# Editing a minibinder against enamine/imine deaminase

Target, a bacterial enamine/imine deaminase: MSKKQAFGASHVPLSPAVRAGDTVYISGQVPMGADGKIVDGGIEVQTAQVLENIKAALALAGASMEDVVKTTIWLEDARDFGRMNAIYATYFPKDPPARTTVESRLMIDIKIEIEAIAYAPQK

Starting binder: SRPRTPDEVELERLLDEIGWLAVGTPPPELIAAHRAFIDAYNSDEETYQRAVRRFIAAAAAYYAELRR

Computed backbone of the complex, before any changes:
């Protein structure tokens, strides 16, 4: 039977990472720091924390930032686009993934959420 | 909320400009200055402000490059 593999834990019904064959799906990451709290700071700090959390979730499934082929970015305030983009670029310095960026209310009091899809063949 | 310092305002302005203009690979010093800024965010005030000034310098240099 073909099986998906789930990686990581969450207190809500989601897996931080799911591998289905060569494809890895990363749940939307929020700017939660190592202490389990949303980091206090502007869009630059929150963008960095979200992207570090994506990197960590990818690693659970044996993938890396270079394997990311698609991101979706939700911004609470579209005026943060430029400052967000300047930080985001430092995490994808070469051949950035396909991307969608939208303004939207988020489910909690944060400035940004990002989900990612990676292509990471094993063996 | 506490007012931002003039350096913080300048950094935000430069990052916004770069974020709208930039294509291709960011310069290594911008990547390094960004990392230093993140690492210093919760440190003492002098370390944080030094990281802000370094980031301003890297962003300004990159902005000038993009404008060529």
């Amino acid at each position: 039977m073909s099986k998906k593999q789930a990686f990581g834990a969450s207190h809500v019904p989601l897996s931080p990472a799911v591998r289905a064959g060569d494809t890895v799906y990363i749940s939307g990451q929020v700017p939660m720091g190592a202490d389990g709290k949303i980091v206090d700071g502007g869009i630059e700090v929150q963008t960095a924390q979200v992207l570090e959390n994506i990197k960590a979730a990818l690693a659970l499934a044996g993938a890396s930032m270079e394997d990311v082929v698609k991101t979706t970015i939700w911004l609470e305030d579209a005026r943060d686009f430029g400052r967000m983009n300047a930080i985001y670029a430092t995490y994808f310095p070469k051949d950035p993934p396909a991307r969608t960026t939208v303004e939207s209310r988020l489910m909690i009091d944060i400035k940004i959420e990002i989900e990612a899809i990676a292509y990471a063949p094993q063996k | 909320s506490r007012p931002r310092t003039p350096d913080e305002v300048e950094l935000e302005r430069l990052l916004d400009e770069i974020g709208w203009l930039a294509v291709g690979t960011p310069p290594p010093e911008l990547i390094a200055a960004h990392r230093a800024f993140i690492d210093a965010y919760n440190s003492d005030e002098e370390t944080y402000q030094r990281a802000v000034r370094r980031f301003i310098a890297a962003a300004a240099a990159y902005y000038a490059e993009l404008r060529r």

All structures and effects on binding were computed, and none was tested experimentally.

## W20->I/P26->N/F37->M/Y41->H

In the starting binder, the first baseline, W20 touched target F81 and G82, and P26 touched target A89 and P93. Binder F37 and Y41 met target V45, with Y41 also hydrogen-bonding to target D40's backbone. With these edits, affinity was predicted to fall sharply. No reliable binding pose emerged, and no single edit could be blamed.

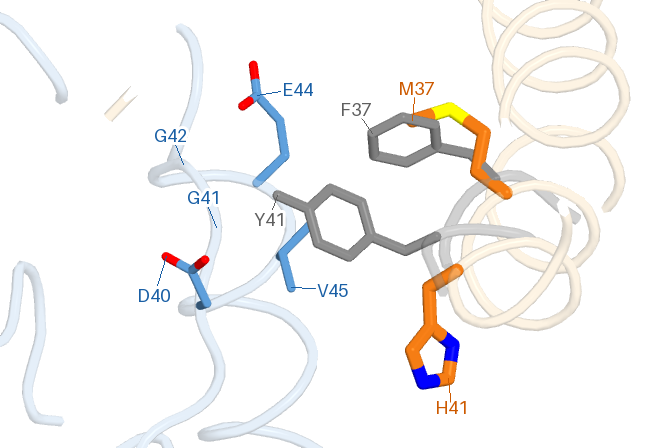
Y41->H and F37->M overlaid on the baseline pose near target D40 and V45, with old side chains gray, new ones orange and target residues blue. Throughout, dashed lines are the polar contacts of just the one model drawn; some don't hold up in repeat predictions, and the text doesn't count them.

## W20->V

Binder W20, in helix 1, rested against target F81 and G82. Valine alone was likely a major setback. The binder could not be placed confidently, perhaps because a small branched side chain cannot replace tryptophan's broad ring against phenylalanine.

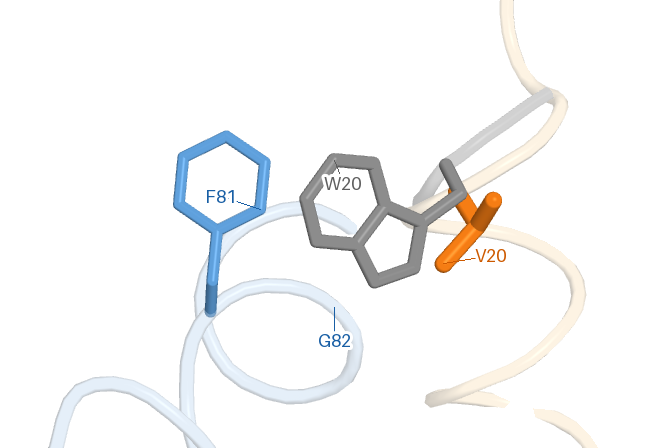
W20->V beside target F81 and G82.

## I38->R

Binder I38, in helix 2, made nonpolar contacts with target V45 and A48. Arginine was predicted to be highly beneficial for binding. R38 lay against target A48 and formed a salt bridge with target E52, while binder I31 gained contact with target P93. A long, positive side chain probably suited this helix, where nonpolar surface adjoins an acidic residue. This variant became the baseline.

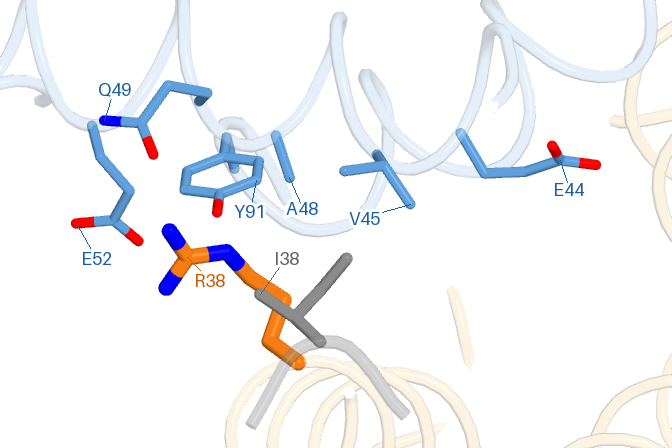
I38->R near target V45, A48, Q49 and E52.

## E12->D

Binder E12, in helix 1, formed a salt bridge with target R83 near the like-charged target E44. With aspartate, affinity was expected to drop steeply. The model found no dependable pose. Aspartate keeps the charge but is one carbon shorter, suggesting that reach mattered.

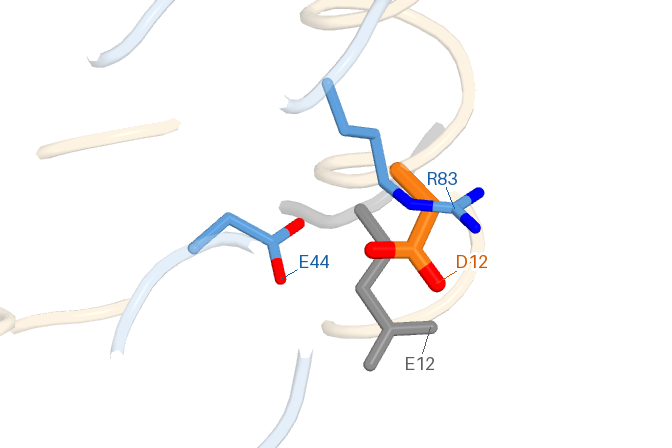
E12->D near target E44 and R83.

## G19->L

Binder G19, in helix 1, hydrogen-bonded through its backbone to target N85. Leucine was likely a severe setback. Placement became uncertain, possibly because such a close backbone approach left no room for a side chain.

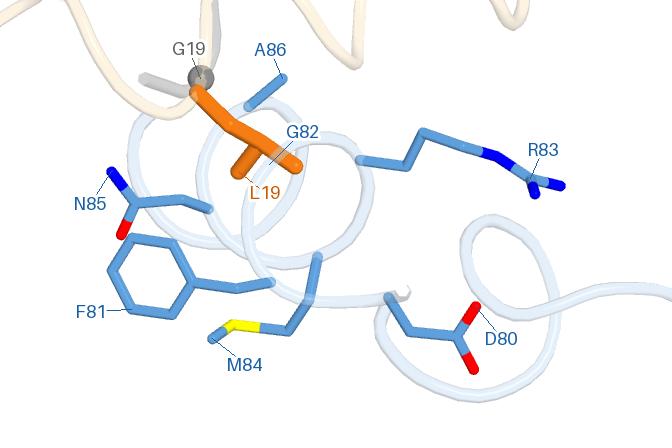
G19->L overlaid on the baseline pose near target G82, N85 and A86.

## W20->D/H34->F/R38->I/Y41->P

Binder H34, in helix 2, hydrogen-bonded to target T90, while W20, R38 and Y41 touched target F81, E52 and V45, respectively. The combination was predicted to be very detrimental to binding. No convincing complex formed. Proline may have disrupted helix 2, although its effect was not isolated.

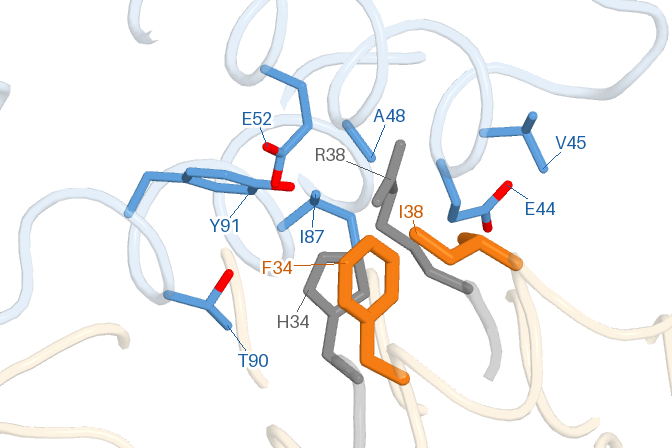
H34->F and R38->I near target E52, T90 and Y91.

## I31->F

Binder I31, in helix 2, sat against target T90 and P93. With phenylalanine, computed affinity fell greatly. The pose was unresolved; the rigid ring may have been too bulky for this spot.

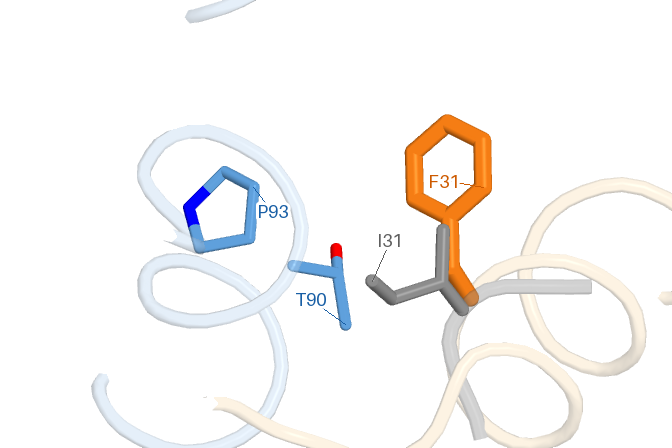
I31->F beside target T90 and P93.

## L15->Y/D16->I/I18->V/T25->K

Binder L15, D16 and I18, in helix 1, together covered target E44, R83 and A86, while loop residue T25 hydrogen-bonded to target P93's backbone. Replacing all four was likely a large setback. Without a trustworthy pose, the contacts could not explain why.

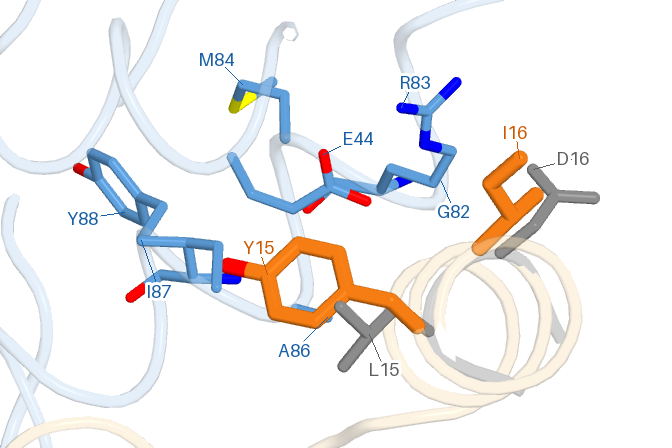
L15->Y and D16->I overlaid on the baseline pose near target E44, R83 and A86.

## E12->I/G19->S/F37->A/R38->V

Binder E12 and R38 formed salt bridges with target R83 and E52, while G19 and F37 met target N85 and V45. These edits were predicted to harm binding badly. No clear pose remained. Lost charge pairing and reduced packing could both have contributed.

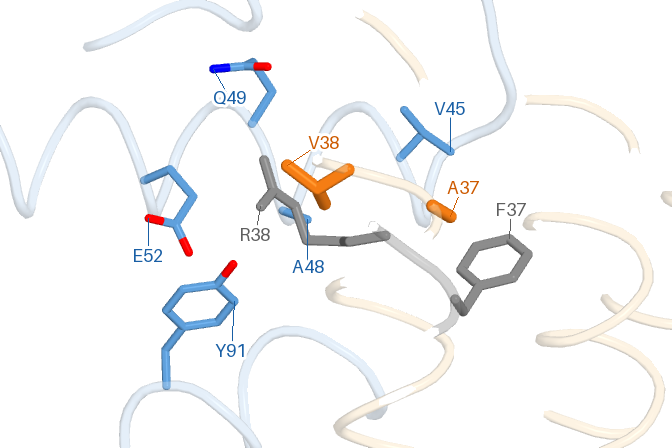
R38->V and F37->A near target V45, A48 and E52.

## F37->L

Binder F37, in helix 2, leaned on target V45. With leucine, affinity was expected to fall markedly. The model could not position the binder reliably, suggesting that the ring's size or shape mattered beyond its hydrophobicity.

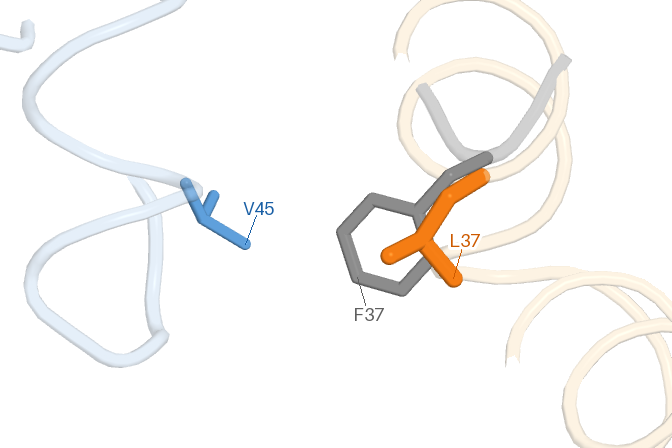
F37->L beside target V45.

## H34->K

Binder H34 touched target I87 and Y91 and hydrogen-bonded to target T90. Lysine was likely a wash. K34 lay along target T90 and Y91 and hydrogen-bonded to the latter, while binder R38 lost its salt bridge. Gains and losses may have balanced, and the baseline kept histidine.

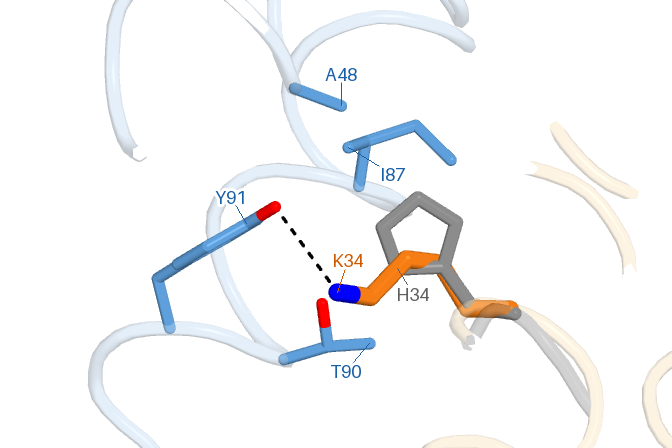
H34->K near target I87, T90 and Y91.

## G19->E/W20->D/H34->F/Y41->R

Binder G19, W20, H34 and Y41 contacted target N85, F81, T90 and V45, respectively. Together, the replacements were predicted to be strongly detrimental to binding. The complex was poorly defined. Charges at close or nonpolar contacts were a plausible cause, but the edits' effects could not be separated.

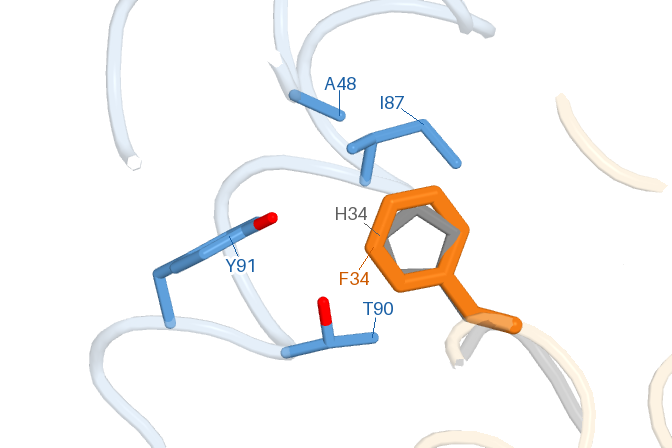
H34->F overlaid on the baseline pose near target I87, T90 and Y91.

## H34->Y

Binder H34 sat among target I87, T90 and Y91. With tyrosine alone, modeled affinity dropped sharply. No credible pose was found. The larger ring perhaps could not fit where histidine or a flexible lysine could.

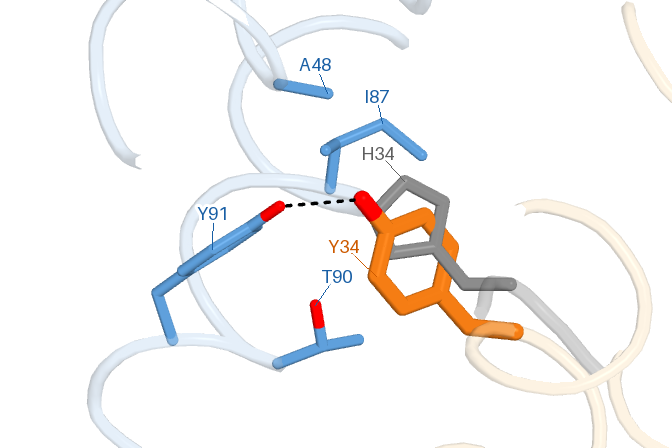
H34->Y near target I87, T90 and Y91.

## W20->D/A22->V/H34->Y/Y41->R

Binder loop residue A22 had no consistent partner, whereas W20, H34 and Y41 touched target F81, Y91 and V45. This set was likely a serious setback. The binding geometry was uncertain. H34->Y had done comparable damage alone and may have sufficed here.

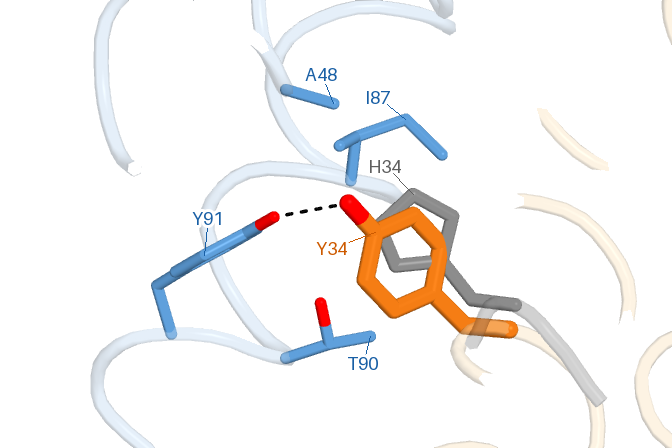
H34->Y with target A48, I87, T90 and Y91.

## R38->E

Binder R38 touched target A48 and paired with target E52. Reversing its charge was predicted to be detrimental to binding. E38 still met target A48 but lost target E52, probably through repulsion between the two acids. The baseline retained arginine.

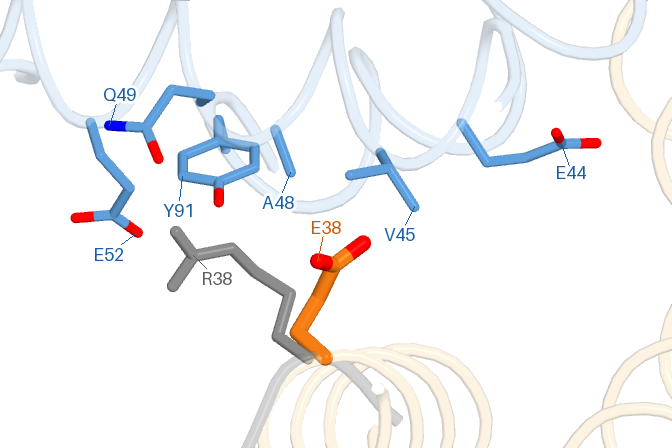
R38->E near target A48, Q49 and E52.

## V23->T/T25->R/P26->T/H34->K

In the binder's loop, V23 had no stable contact, T25 hydrogen-bonded to target P93's backbone, and P26 touched target A89 and P93. Binder H34 hydrogen-bonded to target T90. With all four edits, affinity was predicted to rise.

T26 nestled against target A89, T90 and P93, hydrogen-bonding to the backbone of A89 and, through its own backbone, to that of P93. R25 only grazed target P93 and K94, and T23 still lacked a steady partner. K34 hydrogen-bonded to target Y91, while binder R38 exchanged its salt bridge for a hydrogen bond to target Q49.

Because H34->K alone had been neutral, the gain probably involved the loop. Threonine offers a hydroxyl and a backbone NH that proline lacks, although no variant isolated that edit. All four edits entered the baseline.

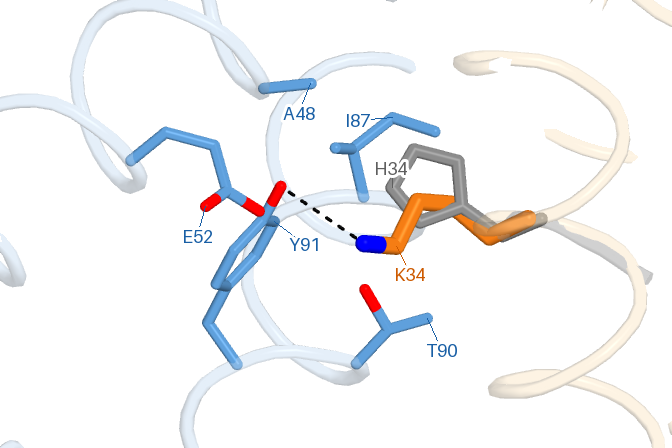
H34->K with target E52, I87, T90 and Y91.

## E12->D/G19->N/I31->R/Y41->H

Binder E12 paired with target R83, G19 hydrogen-bonded to target N85, I31 touched target T90 and P93, and Y41 met target D40 and V45. The combination was likely a major setback. No secure pose emerged. E12->D, previously damaging alone, may have contributed.

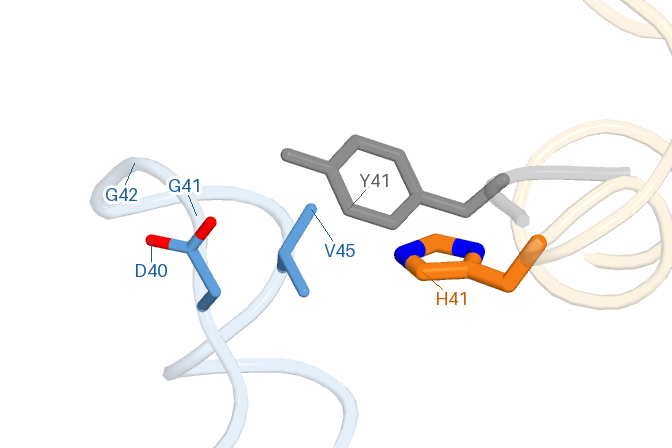
Y41->H overlaid on the baseline pose near target D40 and V45.

## G19->E

Binder G19 still made its backbone hydrogen bond to target N85. With glutamate, affinity was expected to fall steeply. As with leucine, placement was unreliable, which pointed to crowding more than charge.

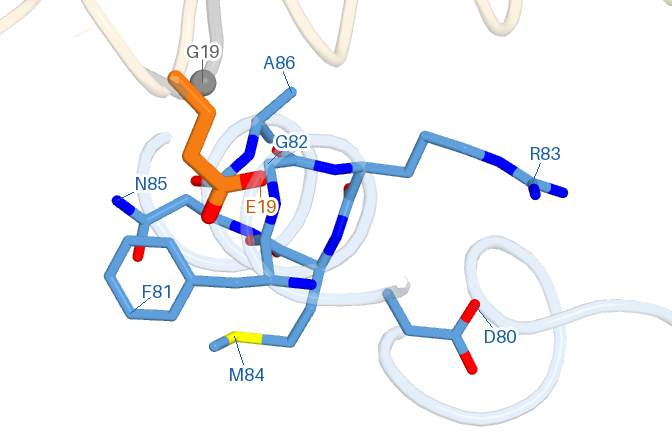
G19->E overlaid on the baseline pose near target G82, N85 and A86.

## What the target wants from a binder

The best design carried V23->T/T25->R/P26->T/H34->K/I38->R. Its interface was modeled with confidence, and it was predicted to bind far better than the starting binder.

Final binder: SRPRTPDEVELERLLDEIGWLATGRTPPELIAAKRAFRDAYNSDEETYQRAVRRFIAAAAAYYAELRR

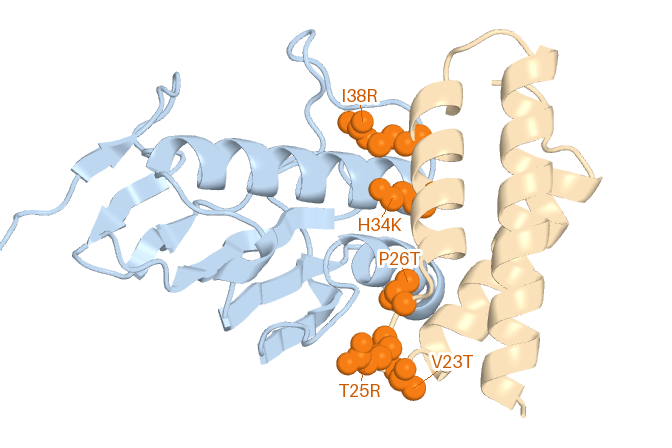
The final complex, with the target pale blue, the binder pale orange and side chains differing from the start as orange spheres.

In binder helix 1, the predictions favored glutamate's reach at 12 for target R83, glycine at 19 beside target N85, and a large aromatic at 20 against target F81. Nonpolar binder L15 and I18 covered target A86 but were never edited singly. The favored loop placed threonine at 26, hydrogen-bonded to the target's backbone, though it arrived with other edits.

In binder helix 2, the predictions favored isoleucine at 31, histidine or lysine at 34 for hydrogen bonding to target T90 or Y91, and phenylalanine at 37 against target V45. Binder Y41 shared that valine but was only edited in combinations. The clearest single gain was a long, positive side chain at 38, within reach of target Q49 and E52, even though its salt bridge did not persist.

The predictions argued against shrinking binder positions 12, 20 or 37, adding a side chain at 19, placing bulky rings at 31 or 34, and putting an acid at 38.